The target was a cytosolic protein from Spirochaetota, possibly a single domain of it.

Target sequence: MEDLMGERGEVYSDKLFTNSDRTYFFNVKENRKGDYFLNIVESKRNVNGDFERHSVFVYEENIDEFESNLLKAISVIKKKVTGNLVKKGEYHNDRRS

Starting minibinder sequence: GPMTPEEIRRAIAELLRRVYDLLDEVYDNLMDHPELIPHANELQSAESKLEAAAAGEAPDPERTIRKARELLERVAAVVAAIEQ

The two are predicted to dock like this:
Amino acid sequence: MEDLMGERGEVYSDKLFTNSDRTYFFNVKENRKGDYFLNIVESKRNVNGDFERHSVFVYEENIDEFESNLLKAISVIKKKVTGNLVKKGEYHNDRRS
Amino acid sequence: GPMTPEEIRRAIAELLRRVYDLLDEVYDNLMDHPELIPHANELQSAESKLEAAAAGEAPDPERTIRKARELLERVAAVVAAIEQ
């Protein structure tokens, strides 16, 4: 493996292990023409022990807009989660107190 | 007949080199040819399965080898047509 320092063209790689059978990879690759692209991979182990992979590819020219749209979508989720914790906390504390 | 463990290791190493080479070609062409995206997905999946087989983690490494060969032939033909 010392002859393979990362994947071919790989500039960056990170991963997210979930509590489920899914792992997410966040890769940045460079092709031989010098184009950079983001490669987000969802890897899921199925019931047979095989892995199913789905990749999204985002090229450098689209990365700013992709980031903006992604952060907006994430913000919606975060607001819903925070709002639920506040409501549950207020209700729980009032009823328990 | 069945492949020996050394034949399996050698076949996997060869197939990984071919997958990497073909992925290079695909990545060079994806920007202009988004129809290659499903093939990039298939090649990345084959890479993972071949790596699992090399680590002794595949239940049927000969099937993994066979499927990878078939995929490489199909995708190589697609890439060759695009580069014509």
């Amino acid at each position: 493996m010392e002859d393979l320092m990362g994947e071919r063209g790989e500039v960056y790689s990170d991963k997210l292990f979930t509590n489920s059978d899914r792992t997410y990879f966040f890769n940045v690759k460079e092709n031989r023409k010098g184009d950079y692209f983001l490669n987000i991979v969802e890897s899921k182990r199925n019931v047979n022990g095989d892995f199913e992979r789905h990749s999204v590819f985002v090229y450098e020219e689209n990365i700013d807009e992709f980031e903006s749209n992604l952060l907006k979508a994430i913000s919606v989720i975060k607001k819903k989660v925070t709002g639920n914790l506040v409501k549950k906390g207020e209700y729980h504390n009032d009823r328990r107190s | 007949g069945p492949m020996t463990p050394e034949e399996i290791r050698r076949a996997i190493a060869e197939l990984l080199r071919r997958v990497y080479d073909l992925l290079d070609e695909v990545y060079d062409n994806l920007m202009d040819h988004p129809e290659l995206i499903p093939h990039a997905n298939e090649l990345q999946s084959a890479e993972s399965k071949l790596e699992a087989a090399a680590a002794g983690e595949a239940p049927d490494p000969e099937r993994t080898i066979r499927k990878a060969r078939e995929l490489l032939e199909r995708v190589a033909a697609v890439v060759a047509a695009i580069e014509q």

All structures and binding effects described here were computed, and none was measured.

## Variant 1: Tyr20→Arg

Binder Tyr20, in helix 1, only grazed target Leu4 and Arg8. As a variant of the starting design, Tyr20→Arg was predicted to be an equally effective binder. The arginine lay against target Arg8, where repulsion between like charges may have offset the closer contact. The starting design remained the running best.

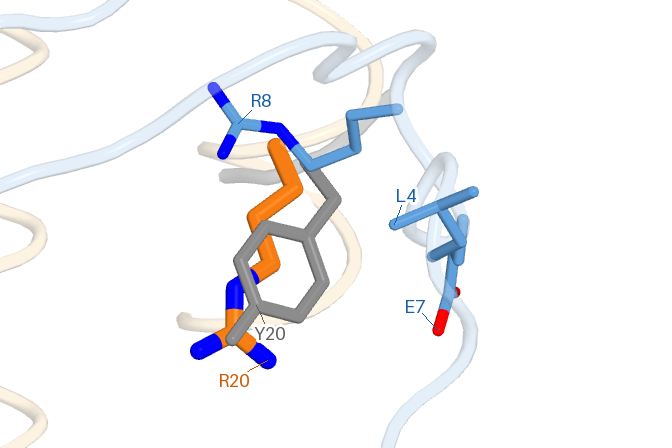
Binder Tyr20→Arg, with the old side chain in gray, the new one in orange, and target Leu4, Glu7 and Arg8 in blue. These views use one predicted model apiece and draw its polar contacts as dashes; a bond that most other predictions lack is treated as absent in the text.

## Variant 2: Glu51→Leu

Binder Glu51, in helix 2, had no consistent partner on the target. The Glu51→Leu variant was predicted to bind less avidly than the running best and was dropped. It could not be placed reliably on the target, so contacts did not explain the loss.

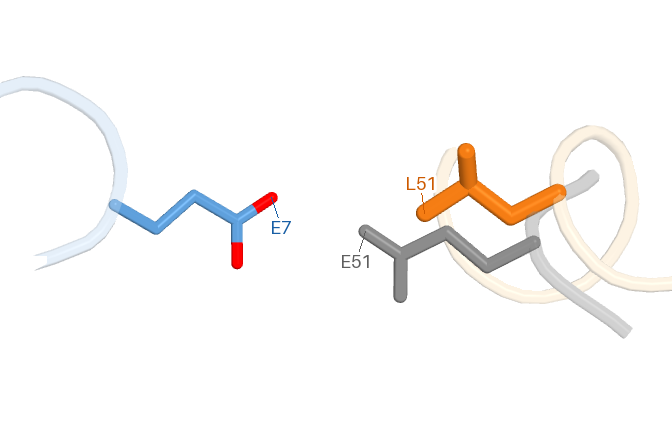
Binder Glu51→Leu with target Glu7.

## Variant 3: Glu25→Asp and Lys49→Asn

Binder Glu25, in helix 1, formed a salt bridge with target Arg32, while binder Lys49, in helix 2, just brushed target Phe51. Glu25→Asp and Lys49→Asn together gave a better predicted binder, which became the running best.

Asp25 kept the salt bridge. Asn49 rested against target Asp50 and Phe51 and hydrogen-bonded to the Phe51 backbone, and binder Ser45 gained a bond to the backbone of target Arg53. Closer pairing of helix 2 with this target strand may explain the gain, though neither change was tested alone.

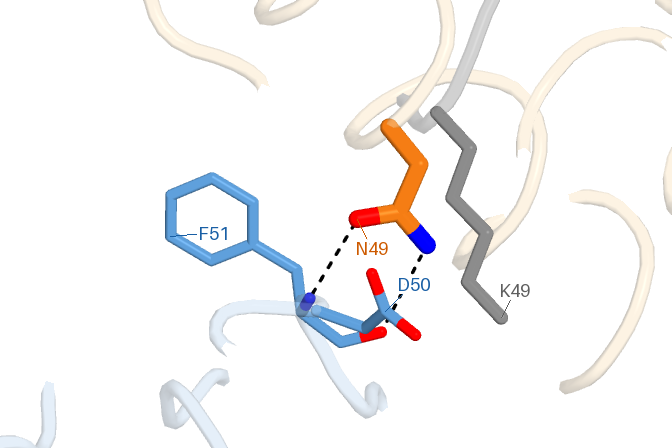
Binder Lys49→Asn with target Asp50 and Phe51.

## Variant 4: Arg63→Leu

The change was Arg63→Leu in binder helix 3, where the arginine had formed a salt bridge with target Asp50. The modelled hold on the target was far looser, and the change was dropped. No reliable bound arrangement emerged, leaving it unclear whether the lost bridge or the added hydrophobic side chain was responsible.

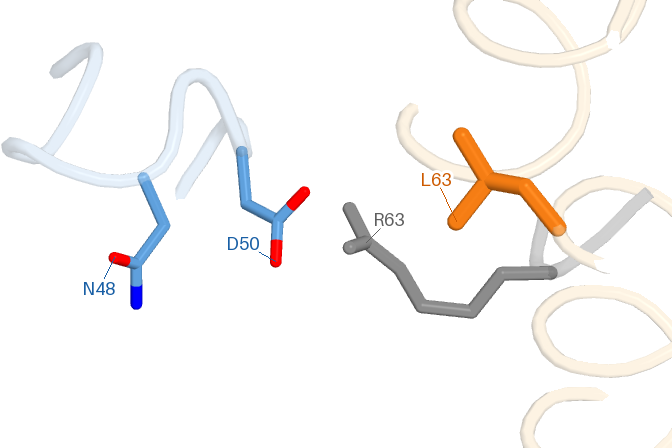
Binder Arg63→Leu with target Asn48 and Asp50.

## Variant 5: Gln44→Phe

Binder Gln44, in helix 2, hydrogen-bonded to target Asn39 and Ser55 and leaned on target Arg53. The Gln44→Phe variant's predicted engagement with the target faded sharply. The ring touched target Val41, Arg53, Ser55 and Phe57 but could not replace the amide's hydrogen bonds. Covering polar groups without satisfying them probably cost more than the added contact returned. Gln44 stayed.

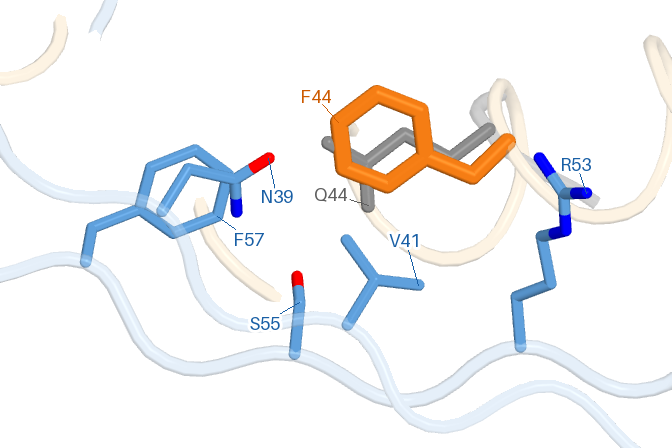
Binder Gln44→Phe with target Asn39, Val41, Arg53, Ser55 and Phe57.

## Variant 6: Tyr27→Arg

Binder Tyr27, in helix 1, nestled against target Lys29, Phe37 and Phe57, with backbone hydrogen bonds to target Asn31 and Tyr59. As a variant of the running best, Tyr27→Arg was predicted to be a much weaker binder and was set aside. Its placement was uncertain, but a flexible, charged side chain plausibly suited this largely aromatic patch poorly.

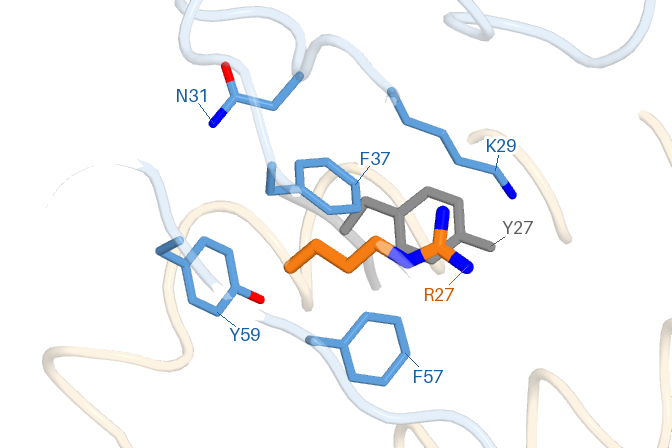
Binder Tyr27→Arg with target Lys29, Asn31, Phe37, Phe57 and Tyr59.

## Variant 7: Tyr27→Ile

Isoleucine replaced the same binder ring that lay against target Lys29, Phe37 and Phe57. The Tyr27→Ile variant was expected to bind far less avidly than the running best. It too gave no dependable complex, suggesting that hydrophobicity could not substitute for the reach and flat face of tyrosine. Tyr27 stayed.

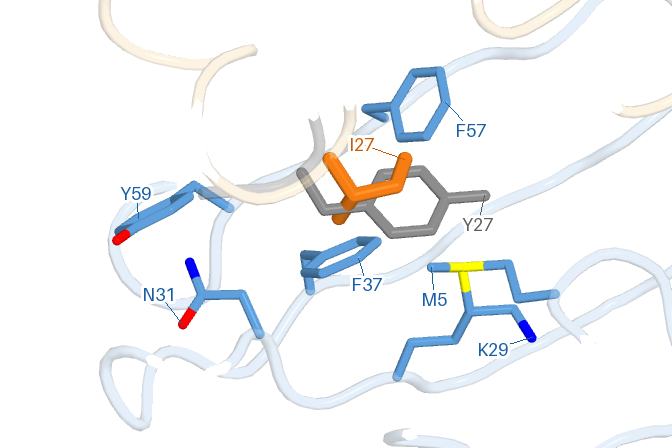
Binder Tyr27→Ile with target Met5, Lys29, Asn31, Phe37, Phe57 and Tyr59.

## Variant 8: Asp21→Glu

Binder Asp21, in helix 1, made no lasting target contact in the running best. Asp21→Glu gave a binder predicted to be on par with it. The longer acid found no steady partner either, which probably explained the indifference, and it was not carried forward.

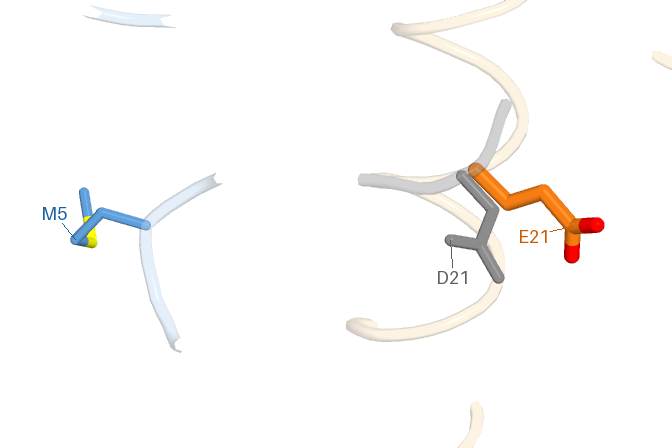
Binder Asp21→Glu with target Met5.

## Variant 9: Met31→Arg

The change was Met31→Arg in binder helix 1, where methionine had rested on target Tyr59. The computed hold on the target was tighter, making this the running best. Arg31 kept that contact, added a backbone hydrogen bond to Tyr59, and formed salt bridges with target Asp35 and Glu61. Its long stem apparently did the work of methionine while its charged tip paired with the neighbouring acids.

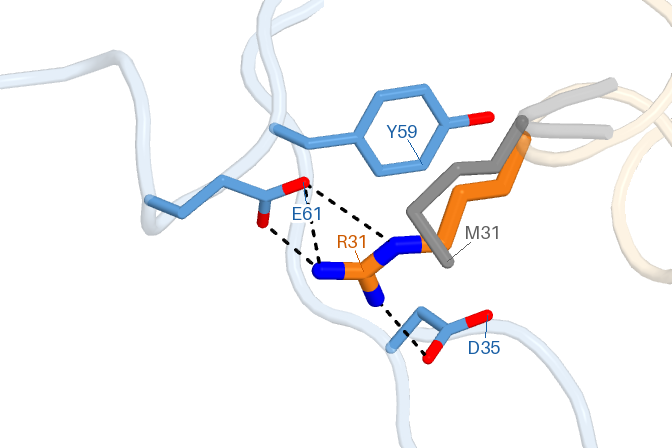
Binder Met31→Arg with target Asp35, Tyr59 and Glu61.

## Variant 10: Asp28→Ser and Asn49→Leu

Binder Asp28, in helix 1, fitted against the target loop at Arg32 and Lys33, making backbone hydrogen bonds with both and a salt bridge with Arg32. Binder Asn49 touched target Asp50 and bonded to the backbone of target Phe51. With Asp28→Ser and Asn49→Leu, predicted engagement fell steeply, and both changes were dropped.

Ser28 kept the hydrogen bonds but lost the close fit and salt bridge. Leu49 touched target Phe51 without bonding to it. The loss could have come from either site or both.

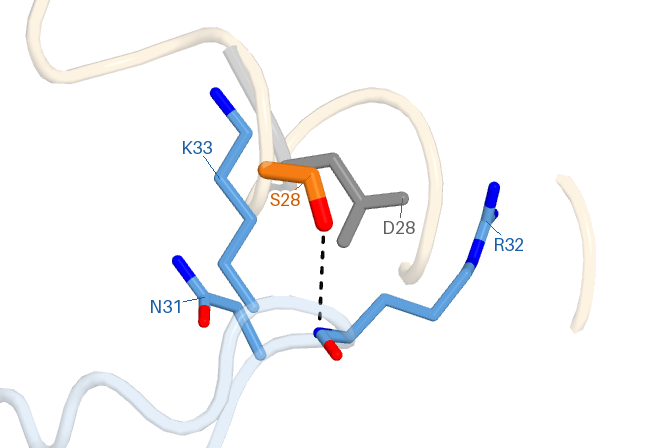
Binder Asp28→Ser with target Asn31, Arg32 and Lys33.

## Variant 11: Arg63→Ser

Binder Arg63 still paired with target Asp50. As a variant of the running best, Arg63→Ser was predicted to bind about equally well and was not adopted. Serine made no stable target contact, so the bridge appeared dispensable. The earlier loss may have reflected leucine itself, although that variant also lacked binder Arg31.

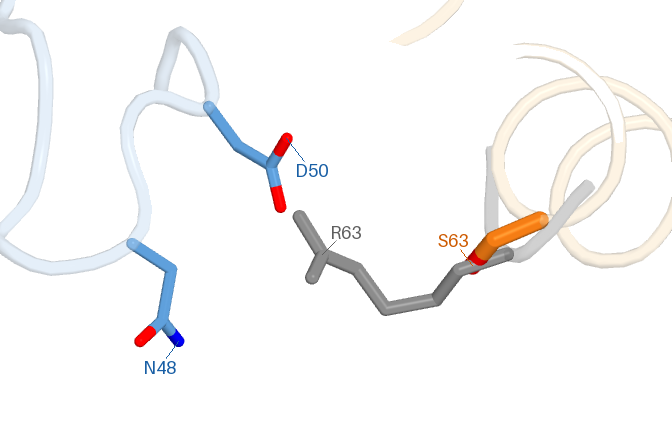
Binder Arg63→Ser with target Asn48 and Asp50.

## Variant 12: Asp28→Pro

Proline replaced binder Asp28, which had gripped target Arg32 and Lys33. The Asp28→Pro variant was predicted to bind much less avidly than the running best and was discarded. Proline touched target Asn31 and Lys33 but made none of the aspartate's polar bonds, and binder Tyr27 lost its backbone bond to target Asn31. The missing hydrogen bonds were a likely cause, perhaps compounded by proline distorting helix 1.

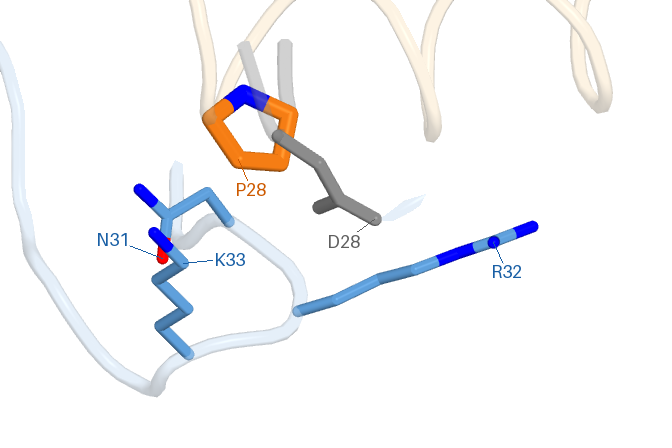
Binder Asp28→Pro with target Asn31, Arg32 and Lys33.

## Variant 13: Asp28→Asn

Binder Asp28 offered the target loop both hydrogen bonds and a negative charge. Asp28→Asn gave a binder computed to be level with the running best, so Asp28 stayed. The similarly sized amide kept the fit against target Arg32 and Lys33 and bonded to both backbones. Shape and hydrogen bonding thus seemed to matter more than charge, though binder Asp24 may have compensated by moving its salt bridge from target Arg8 to Arg32.

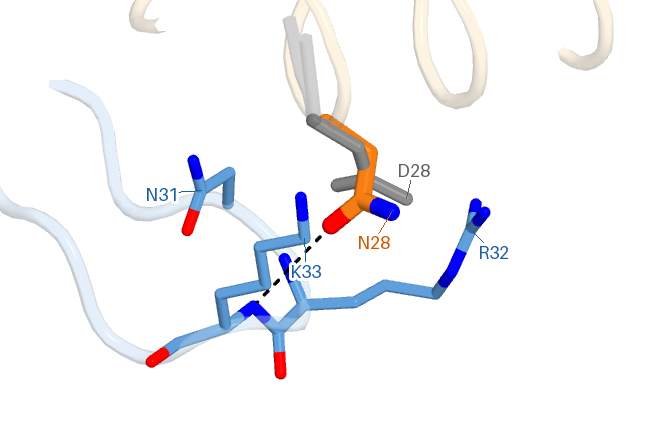
Binder Asp28→Asn with target Asn31, Arg32 and Lys33.

## Variant 14: Asn49→Arg

The change was Asn49→Arg, replacing the binder residue seated against target Asp50 and Phe51. The predicted hold was far looser, and Asn49 stayed. Arginine kept the bond to the target Phe51 backbone but lost the snug fit, and binder Arg63 and Lys67 lost their salt bridges to target Asp50. The long side chain probably crowded this spot despite its complementary charge.

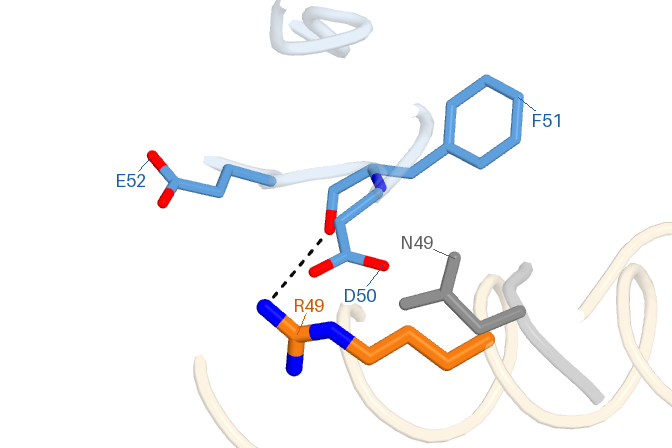
Binder Asn49→Arg with target Asp50, Phe51 and Glu52.

## Variant 15: Asp25→Gln and Arg31→Val

Binder Asp25 paired with target Arg32, and binder Arg31 lay along target Tyr59 while bridging to target Asp35 and Glu61. With Asp25→Gln and Arg31→Val, modelled engagement weakened greatly, and neither was kept. Gln25 scarcely reached target Arg32, and Val31 retained only contact with target Tyr59. Losing salt bridges at both sites was the likely cause, but their shares could not be separated.

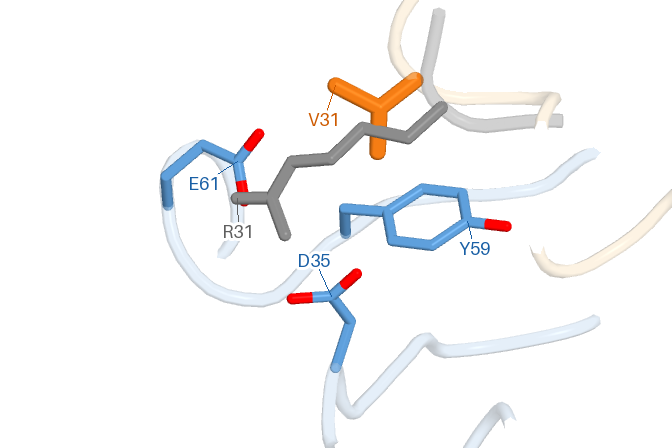
Binder Arg31→Val with target Asp35, Tyr59 and Glu61.

## Variant 16: Asp28→Trp

Tryptophan replaced binder Asp28 at its hydrogen-bonded position on the target loop. As a variant of the running best, Asp28→Trp was a far weaker predicted binder and was dropped. The ring still touched target Arg32 and Lys33 but formed no hydrogen bonds with them. As with proline, contact alone appeared insufficient.

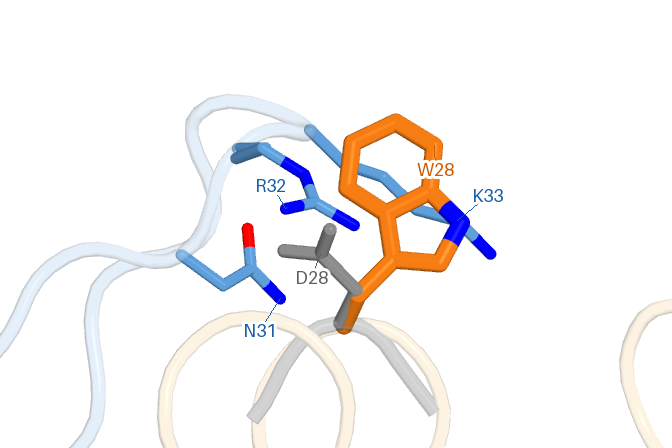
Binder Asp28→Trp with target Asn31, Arg32 and Lys33.

## Variant 17: Tyr27→Ile and Asn49→Asp

Binder Tyr27 covered target Lys29, Phe37 and Phe57, and binder Asn49 adjoined target Asp50 and Phe51. The variant with Tyr27→Ile and Asn49→Asp was expected to bind far less avidly than the running best and was set aside.

Ile27 touched target Asn31 and Phe37 but missed Lys29 and Phe57. Asp49 kept the backbone bond to target Phe51 while putting a negative charge beside target Asp50. Tyr27→Ile had already fared poorly alone, so any added cost of that repulsion was uncertain.

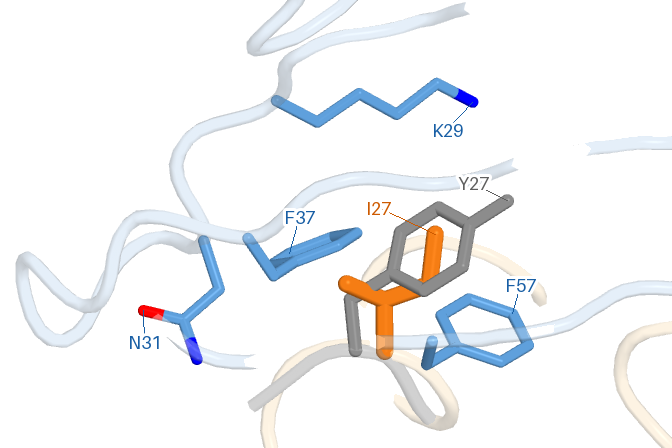
Binder Tyr27→Ile with target Lys29, Asn31, Phe37 and Phe57.

## Variant 18: Arg31→Asn and Asn49→Phe

Binder Arg31 paired with target Asp35 and Glu61, and binder Asn49 bonded to the target Phe51 backbone. Arg31→Asn and Asn49→Phe together gave a much poorer predicted binder, leaving the running best unchanged. Asn31 touched target Tyr59 and hydrogen-bonded to target Glu61, but the salt bridges were gone, and Phe49 found no steady partner. Either loss could have contributed.

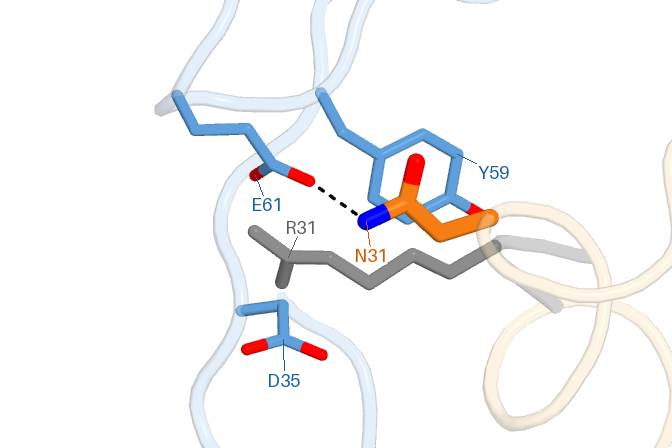
Binder Arg31→Asn with target Asp35, Tyr59 and Glu61.

## Variant 19: Asp24→Tyr

The change was Asp24→Tyr in binder helix 1, where aspartate had formed a salt bridge with target Arg8 and touched target Arg32. The predicted hold was tighter, and this variant became the running best. Tyrosine spread across target Arg8, Gly9, Asn31 and Arg32. Aromatic rings sit well against arginine side chains and the exposed backbone at glycine, and this broader contact probably outweighed the lost bridge.

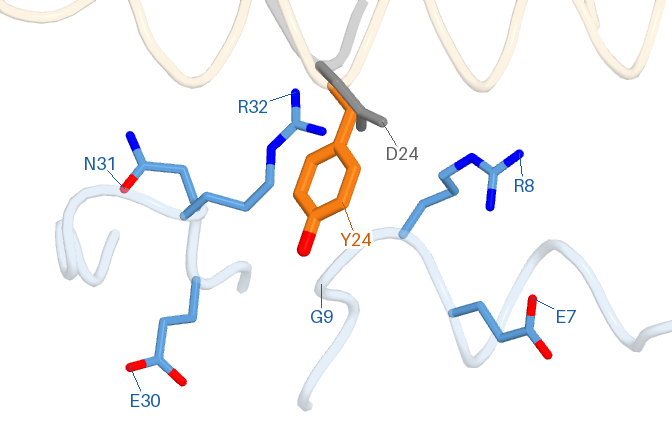
Binder Asp24→Tyr with target Glu7, Arg8, Gly9, Glu30, Asn31 and Arg32.

## The overall best design

Variant 19 was the best overall, carrying Asp24→Tyr, Glu25→Asp, Met31→Arg and Lys49→Asn. It was predicted to bind far better than the starting design, and its interface was modelled with confidence.

Final sequence: GPMTPEEIRRAIAELLRRVYDLLYDVYDNLRDHPELIPHANELQSAESNLEAAAAGEAPDPERTIRKARELLERVAAVVAAIEQ

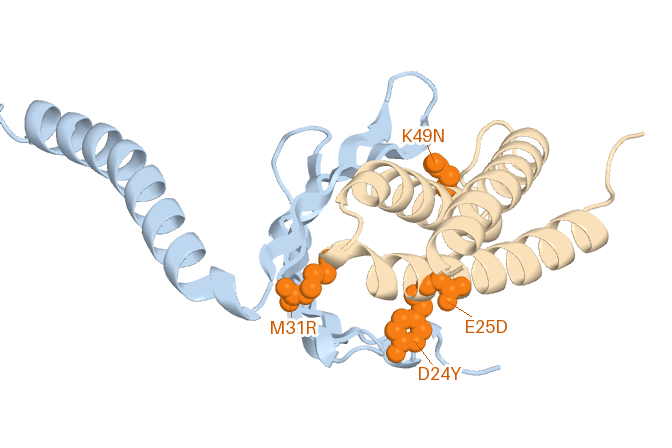
The final complex, with the target in pale blue, the binder in pale orange, and side chains that differ from the start as orange spheres.

## What the predictions favored

On binder helix 1, the predictions favored tyrosine at 24, against the target loops bearing Arg8 and Arg32, and tyrosine at 27, over target Lys29, Phe37 and Phe57. Position 28 suited a compact aspartate or asparagine that could hydrogen-bond with the target loop at Arg32 and Lys33. Position 31 suited arginine, long enough to lie along target Tyr59 and reach target Asp35 and Glu61. An acid at 25 maintained a bridge to target Arg32, though its separate value was untested.

On binder helix 2, they favored neutral amides facing the target's strands: glutamine at 44 for target Asn39 and Ser55, and asparagine at 49 for the target Phe51 backbone. Elsewhere, the binder tolerated arginine at 20, glutamate at 21 and serine at 63.

The predictions argued against arginine or isoleucine at binder position 27, proline or tryptophan at 28, phenylalanine at 44, arginine at 49, and leucine at 51 or 63. Overall, they favored aromatic rings where the target offered a broad surface to cover, and well-fitted polar side chains where it offered hydrogen bonds or charged partners.